# Reviewing a minibinder against MazF

The surface that this binder covered on MazF, a toxin-antitoxin protein from the Terrabacteria group, was built from strands, neighbouring loops and a short helical stretch. It combined hydrophobic side chains, exposed backbone groups and several positive charges. The binder was a helical miniprotein of 84 residues. All structures and binding effects described here were computed, and none was observed in an experiment.

Target sequence: MVQSGDIVLIRFPQTNLKEGKLRPALVVANSPHGNEDVLLALISSRIYQTVKGFDIIIKTSDDDYIISGLKVDSVIRLGRLVTIESSIINARLGSISQERLKQVRKNLINWLKIE

Starting binder: MSEVNIDAFFEYWRDGRVEENPDLEEFIEEAKSIFLEYESSGGDAEEYYERAERLLERLEARGFSSEETSFVPYMLDYLKRRRQ

Co-folded model of the target and the binder:
Amino acid sequence: MVQSGDIVLIRFPQTNLKEGKLRPALVVANSPHGNEDVLLALISSRIYQTVKGFDIIIKTSDDDYIISGLKVDSVIRLGRLVTIESSIINARLGSISQERLKQVRKNLINWLKIE
Amino acid sequence: MSEVNIDAFFEYWRDGRVEENPDLEEFIEEAKSIFLEYESSGGDAEEYYERAERLLERLEARGFSSEETSFVPYMLDYLKRRRQ
């Protein structure tokens, strides 16, 4: 259903018992079994949260912005990873370019090497 | 089969926008109607593309910012890919 590079909408539960908002996230990886689990990086509209040299900004001026389906300048928060079952994804919003996905992967690999 | 959940997309899009600028509500609902009609009709994407273009012209004439109205360029790209 979804694949790496897709931007999806997820509704996260809130502790106050209110229905959560739909929030965008980037599909970083699928599980080896396909549709069961996906690794997501959360996306925020709060650009000030960007960790320079690590997080990746999608600007409204970027070539892949329109196909992403995002509504504002956004930051892919590569330190905010979550694994979920793909069945709880509410929608596929769009996708990022292969070039940007390569940047995402490079930054995550560098982080996890801890060298 | 649709690649986009239209209800979820417009829920995401209206959030925060209508609260700040209620005048956008009618245009967002019009955009949603165009999208839903296209998806349900099996119709010619060209007709719906032209309707979305006219909606964008009306939004620009009203002076809304490009950020407030980027749901229309998204729709135009979606329909453009399906016109052929």
């Amino acid at each position: 259903m979804v694949q790496s590079g897709d931007i999806v909408l997820i509704r996260f539960p809130q502790t106050n018992l209110k229905e959560g908002k739909l929030r965008p996230a980037l599909v970083v990886a699928n599980s080896p079994h396909g549709n069961e689990d996906v690794l997501l990086a959360l996306i925020s509209s709060r650009i000030y949260q960007t960790v320079k040299g690590f997080d990746i900004i999608i600007k409204t001026s970027d070539d892949d912005y329109i196909i992403s389906g995002l509504k504002v300048d956004s930051v892919i928060r590569l330190g905010r990873l979550v694994t979920i079952e793909s069945s709880i994804i509410n929608a596929r919003l769009g996708s990022i370019s292969q070039e940007r996905l390569k940047q995402v992967r490079k930054n995550l690999i560098n982080w996890l090497k801890i060298e | 089969m649709s690649e986009v959940n239209i209800d979820a997309f417009f829920e995401y899009w209206r959030d925060g926008r209508v609260e700040e600028n209620p005048d956008l509500e009618e245009f967002i609902e019009e955009a949603k109607s165009i999208f839903l009609e296209y998806e349900s009709s099996g119709g010619d994407a060209e007709e719906y593309y032209e309707r979305a273009e006219r909606l964008l012209e009306r939004l620009e004439a009203r002076g809304f910012s490009s950020e407030e109205t980027s749901f229309v360029p998204y729709m135009l790209d979606y329909l453009k890919r399906r016109r052929q």

In the starting model, binder helix 1 and its flanking loops lay across target Leu9, Arg11, Lys21, Leu22, Pro24, Leu70, Lys71, Asn90, Ala91 and Leu93. Binder helix 4 approached target Ile66, Ile67, Gly69 and Leu93. Each design below added one mutation to the reference, meaning the best binder up to that point, and was compared with it.

## Helix 4 and the N-terminus

With E67Q in place, the binder was predicted to match the reference. Binder Glu67, in helix 4, had only grazed target Lys71, Val72 and Asp73, whereas the glutamine rested against target Thr60. Removing a negative charge between a lysine and an aspartate may have traded a weak attraction for relief from a weak repulsion. The mutation was not kept.

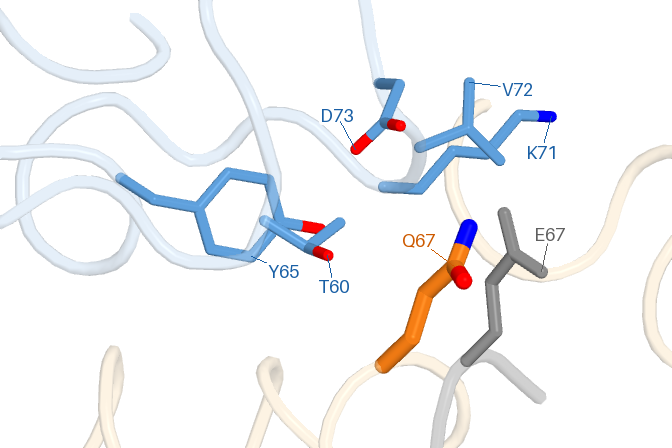
E67Q near target Thr60, Lys71, Val72 and Asp73, with the old side chain in gray, the new one in orange and target residues in blue. In every panel, a dashed line is a polar contact in that particular model; some don't hold up in repeat predictions, and the text doesn't count them.

Following M1Q, the modelled complex was more stable, and this design became the reference. The mutation replaced the binder's hydrophobic first residue with a polar one. Neither side chain made a steady contact with the target from this terminal loop, so the contacts did not explain the gain.

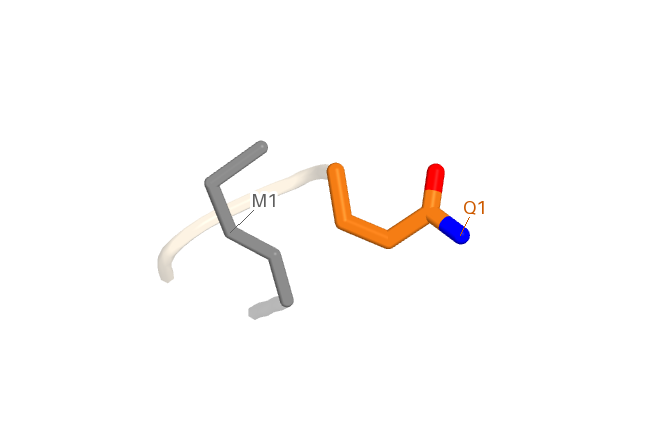
M1Q, with the old binder laid onto the new pose and no target residue close enough to be drawn.

My read on D77Y was a probable loss in predicted affinity. Binder Asp77, in helix 4, had just brushed target Ile66 and Ile67. The tyrosine lay against both, and binder Glu67 gained a contact with target Val72. An aromatic ring would seem a natural partner for isoleucines, so the added contacts left the loss unexplained. Asp77 stayed.

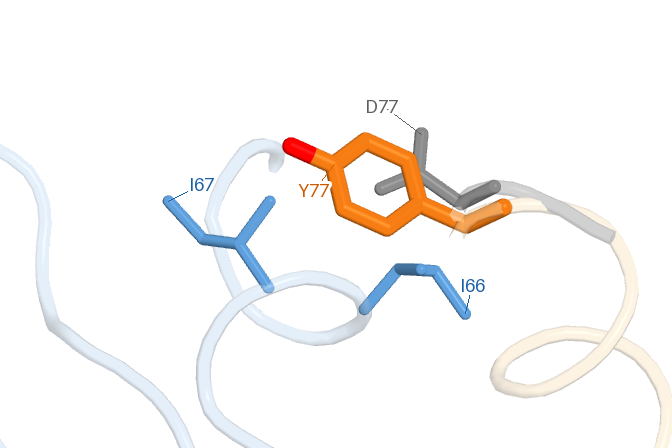
D77Y beside target Ile66 and Ile67.

Applied to this binder, Y74F was predicted to be severely detrimental to binding. Binder Tyr74, in helix 4, had set its ring against target Gly69 and hydrogen-bonded to the backbone of target Leu93. With phenylalanine, the binder could no longer be placed reliably on the target. Since the two side chains differ only by a hydroxyl, that hydrogen bond was probably what the design needed. Tyr74 was retained.

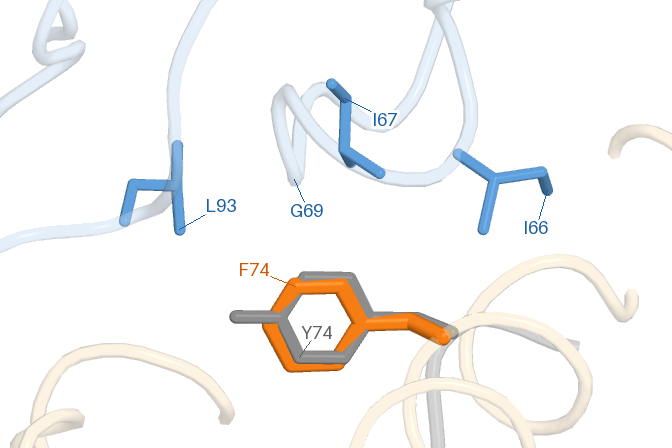
Y74F among target Ile66, Ile67, Gly69 and Leu93.

With E67Q tried again, now alongside Gln1, the binder still appeared in the models to match the reference. Here binder Glu67 had no steady partner, while the glutamine touched target Thr60 and Val72. These contacts at the rim evidently added little, and the glutamate remained.

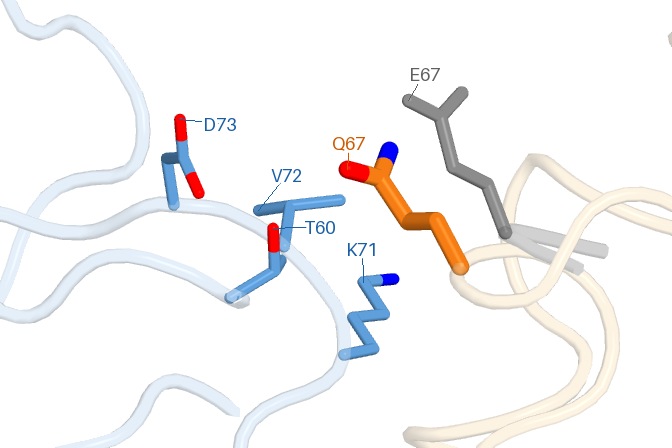
E67Q with target Thr60, Lys71, Val72 and Asp73.

## Helix 1 and the adjoining face of helix 4

Following Y12V, the computed complex was far less stable. Binder Tyr12, in helix 1, had nestled among target Leu9, Pro24, Leu70, Lys71 and Leu93. It hydrogen-bonded to Lys71 through its own backbone, and its side chain reached the backbone of that same lysine. The valine variant had no dependable placement. Although hydrophobic, valine was presumably too short to fill the site, and it lacks a hydroxyl. The reference was unchanged.

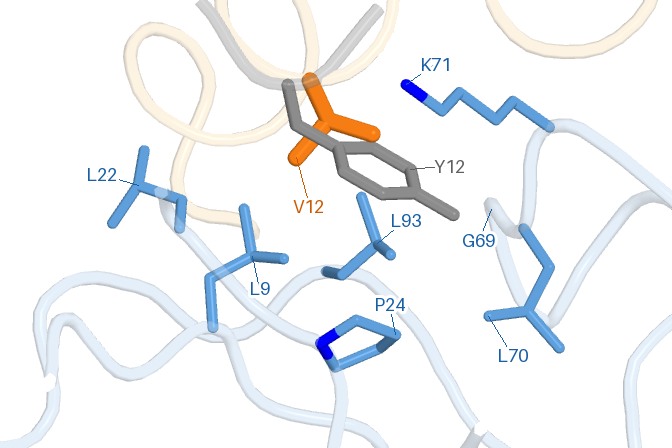
Y12V laid onto the earlier design's pose, with target Leu9, Leu22, Pro24, Gly69, Leu70, Lys71 and Leu93.

For P73F, the prediction pointed to a probable loss in affinity. Binder Pro73, in helix 4, had leaned against target Ile66, and phenylalanine did the same without finding another partner. The larger ring may have fitted less well, or proline may have helped set the local shape of the helix; the contacts could not distinguish these possibilities. Proline was kept.

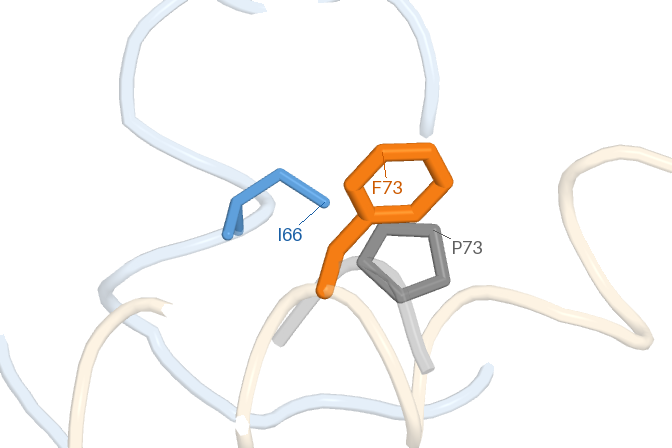
P73F next to target Ile66.

E11L was predicted to be detrimental to binding. Binder Glu11, in helix 1, had formed a salt bridge with target Arg11 while lying against target Leu22. Leucine preserved the Leu22 contact but could not pair with the arginine. The lost charge pair was the likely cost, and the mutation was dropped.

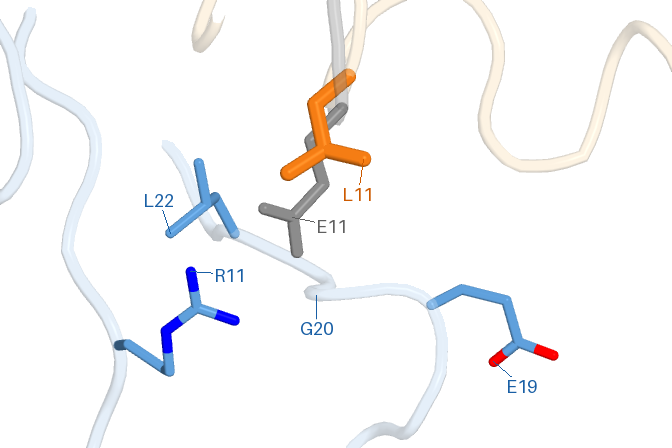
E11L with target Arg11, Glu19, Gly20 and Leu22.

With F9M in place, the binder was predicted to outbind the reference by a large margin. Binder Phe9, in helix 1, had pressed against target Leu93, whereas methionine only skimmed target Leu9 and Leu93. One turn along the helix, binder Trp13 gave up its contact with target Lys71 and settled against Leu93. A slimmer, more flexible side chain may have made room for the tryptophan on this hydrophobic surface. The M1Q/F9M binder became the reference.

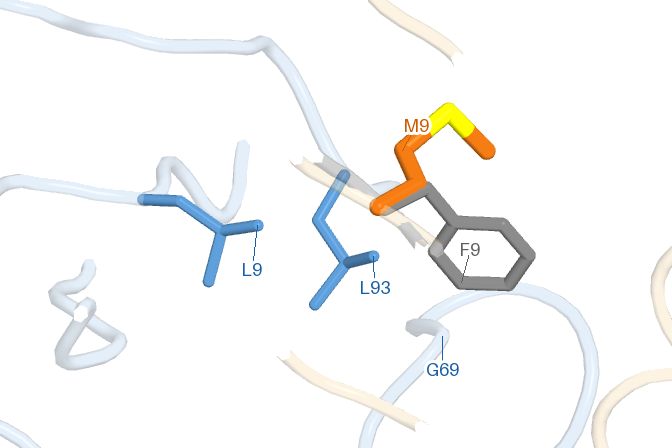
F9M near target Leu9, Gly69 and Leu93.

## The isoleucine edge and the binder's outer positions

Following E3D, the modelled complex was about equally stable. The mutation shortened an acidic side chain in the binder's N-terminal loop while preserving its charge. Neither residue engaged the target steadily, which was consistent with the lack of effect, and Glu3 stayed.

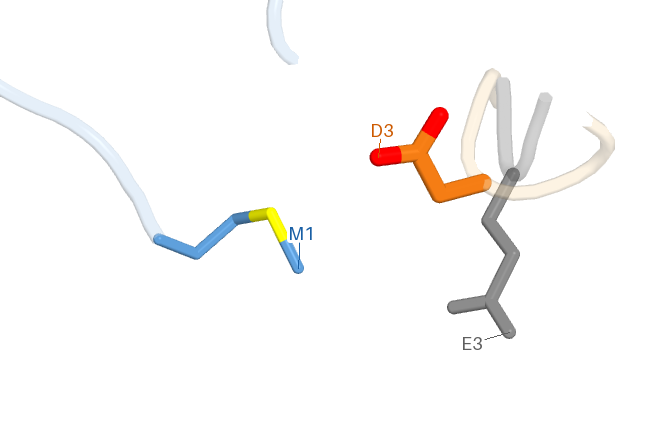
E3D with target Met1.

My read on D77Y, this time in the Met9 background, was probably no real difference in predicted affinity. The light touch of binder Asp77 on target Ile66 and Ile67 gave way to firmer contact with Ile67 alone. The earlier penalty did not recur, suggesting some dependence on the rest of the binder, but tyrosine helped in neither setting and was not adopted.

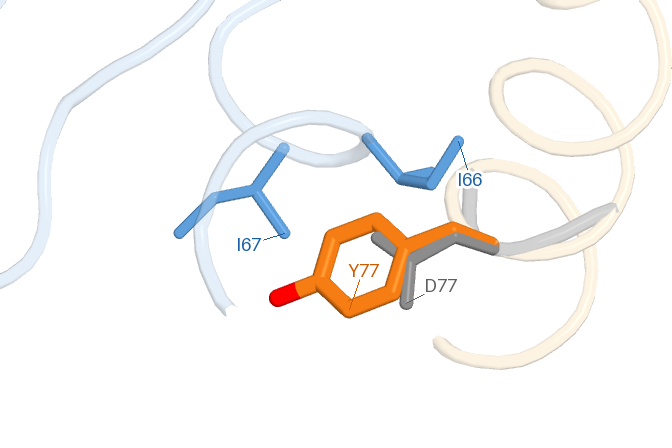
D77Y alongside target Ile66 and Ile67.

Applied to this binder, L36Q was predicted to be neutral for binding. Binder position 36, in helix 2, had no lasting target contact as leucine or as glutamine. A hydrophobic-to-polar change there could matter for the binder's own folding, but it left the interface much as it was. Leucine remained.

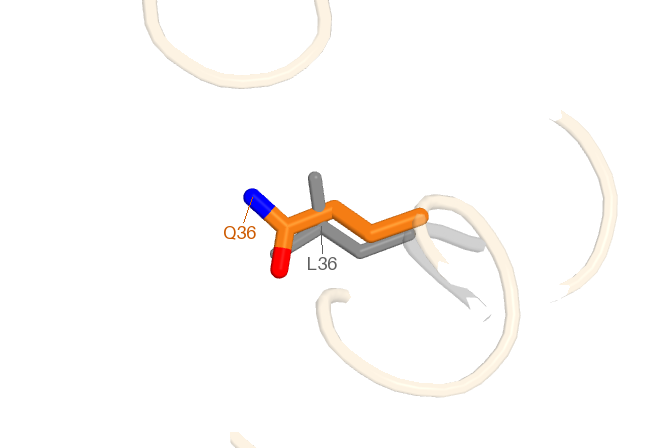
L36Q, with no target residue close enough to be drawn.

With S66K in place, the binder was expected to match the reference. Although binder Ser66 belonged to helix 4, it had no steady hold on the target, and the longer, positively charged lysine found none either. The mutation was not carried forward.

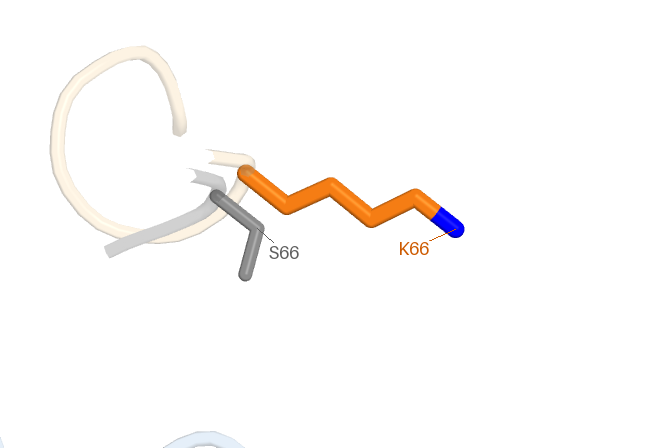
S66K, with no target residue within drawing range.

Following E60K, the computed stability of the complex was essentially unchanged. This charge reversal in binder helix 3 made no steady target contact before or after. Elsewhere, binder Met9 moved into fuller contact with target Leu93, without a matching benefit. Glu60 was kept.

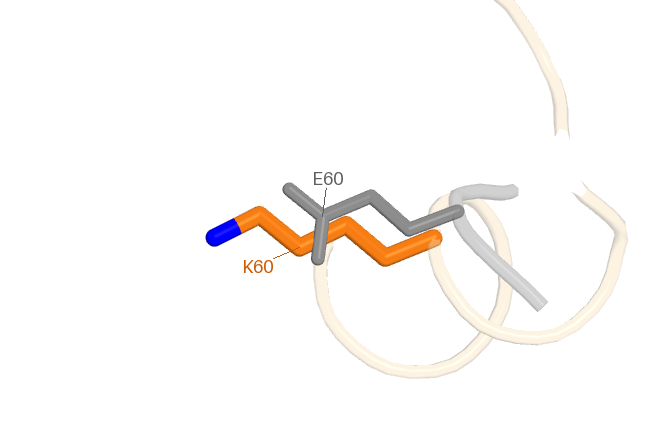
E60K, with no target residue near enough to be shown.

## Around target Lys71 and Ile67

For Y12S, the prediction indicated a large loss in affinity. Serine retained a hydroxyl but removed the ring that binder Tyr12 had placed among target Leu9, Pro24, Leu70, Lys71 and Leu93, and the binding arrangement became uncertain. So close to the main chain, its hydroxyl probably could not reach the backbone of target Lys71. Tyrosine stayed.

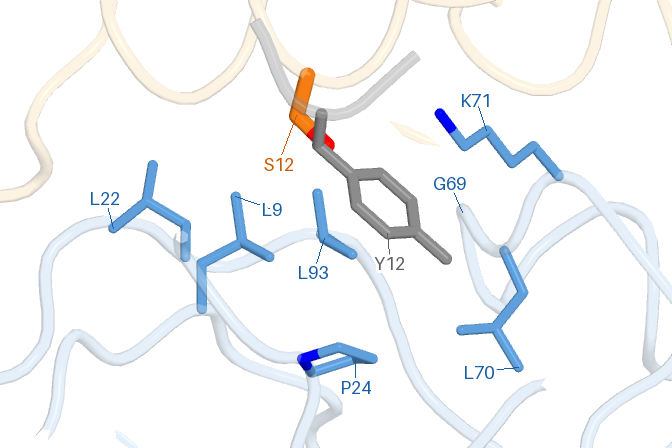
Y12S with target Leu9, Leu22, Pro24, Gly69, Leu70, Lys71 and Leu93.

R81H was predicted to be neutral for binding. Binder Arg81, toward the end of helix 4, had made glancing contact with target Ile67, which the shorter histidine did not maintain. That contact apparently contributed little, and the reference stood.

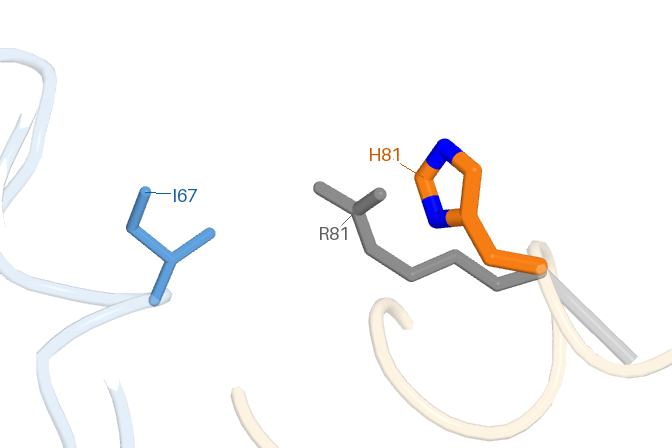
R81H near target Ile67.

With D77N in place, the binder appeared in the models to match the reference. Like binder Asp77, the asparagine only brushed target Ile66 and Ile67. Removing the charge while keeping the size suggested that the charge mattered little beside these isoleucines. The mutation was not kept.

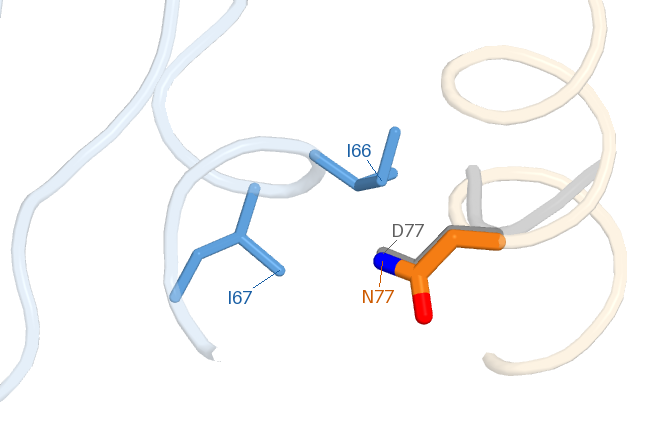
D77N beside target Ile66 and Ile67.

Following Y12K, the modelled complex was far less stable, with no trustworthy binding arrangement. Binder Tyr12 had supplied both a broad ring for the surface around target Leu9, Pro24 and Leu93 and a hydrogen bond to the backbone of target Lys71. Lysine has length but no flat face, and it would bring a positive charge into a largely hydrophobic site beside another lysine. As with valine and serine, loss of the tyrosine's shape and bonding was the likely common cause. The mutation was rejected.

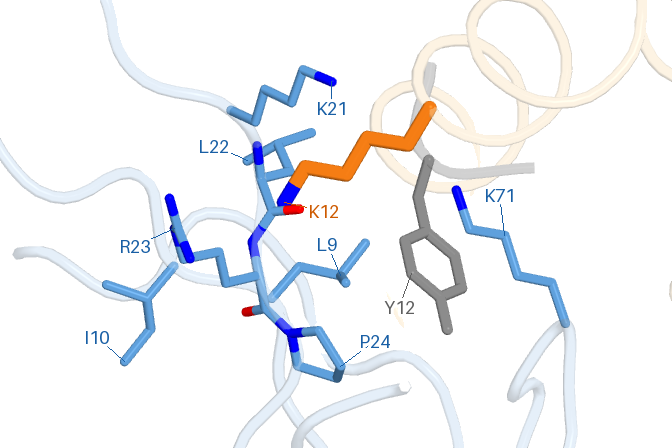
Y12K laid onto the earlier design's pose, with target Leu9, Ile10, Lys21, Leu22, Arg23, Pro24 and Lys71.

## The interface as a whole

The best design overall was M1Q/F9M. It was predicted to bind far better than the starting binder, and its interface was modelled with confidence.

Final binder: QSEVNIDAMFEYWRDGRVEENPDLEEFIEEAKSIFLEYESSGGDAEEYYERAERLLERLEARGFSSEETSFVPYMLDYLKRRRQ

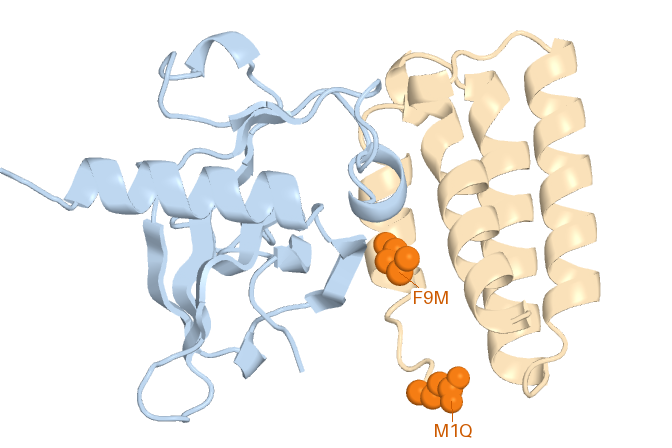
The whole final complex, with the target in pale blue, the binder in pale orange and the side chains changed by M1Q/F9M as orange spheres.

The predictions favored two tyrosines as the binder's anchors. Tyr12 covered the site formed by target Leu9, Pro24, Leu70, Lys71 and Leu93 and hydrogen-bonded to Lys71; small, polar and basic replacements all fared very poorly. Tyr74 lay on target Gly69 and appeared to need its hydroxyl for the backbone of Leu93. Near these anchors, the models preferred flexible methionine to phenylalanine at binder position 9, with Trp13 resting on target Leu93 and hydrogen-bonding to the backbone of Gly69.

Around that core, the predictions favored an acidic residue at binder position 11 to pair with target Arg11. Binder Asp15 formed salt bridges with target Lys21 and Lys71, Arg17 bonded to the backbone of Lys71, and Asn5 bonded to the backbone of Asn90 while touching Ala91. These three binder positions were never varied, so their importance remained an inference from the structure. Glutamine was preferred to methionine at the binder's N-terminus, for no reason visible at the interface.

The models gave no support to adding aromatic bulk against target Ile66 and Ile67: proline was better than phenylalanine at binder position 73, and tyrosine at 77 was neutral at best. The mutations tried at binder positions 3, 36, 60, 66, 67 and 81 made little difference. Above all, the predictions favored keeping both anchoring tyrosines and the salt bridge to target Arg11, and avoiding mutations that traded those polar interactions for hydrophobic contact alone.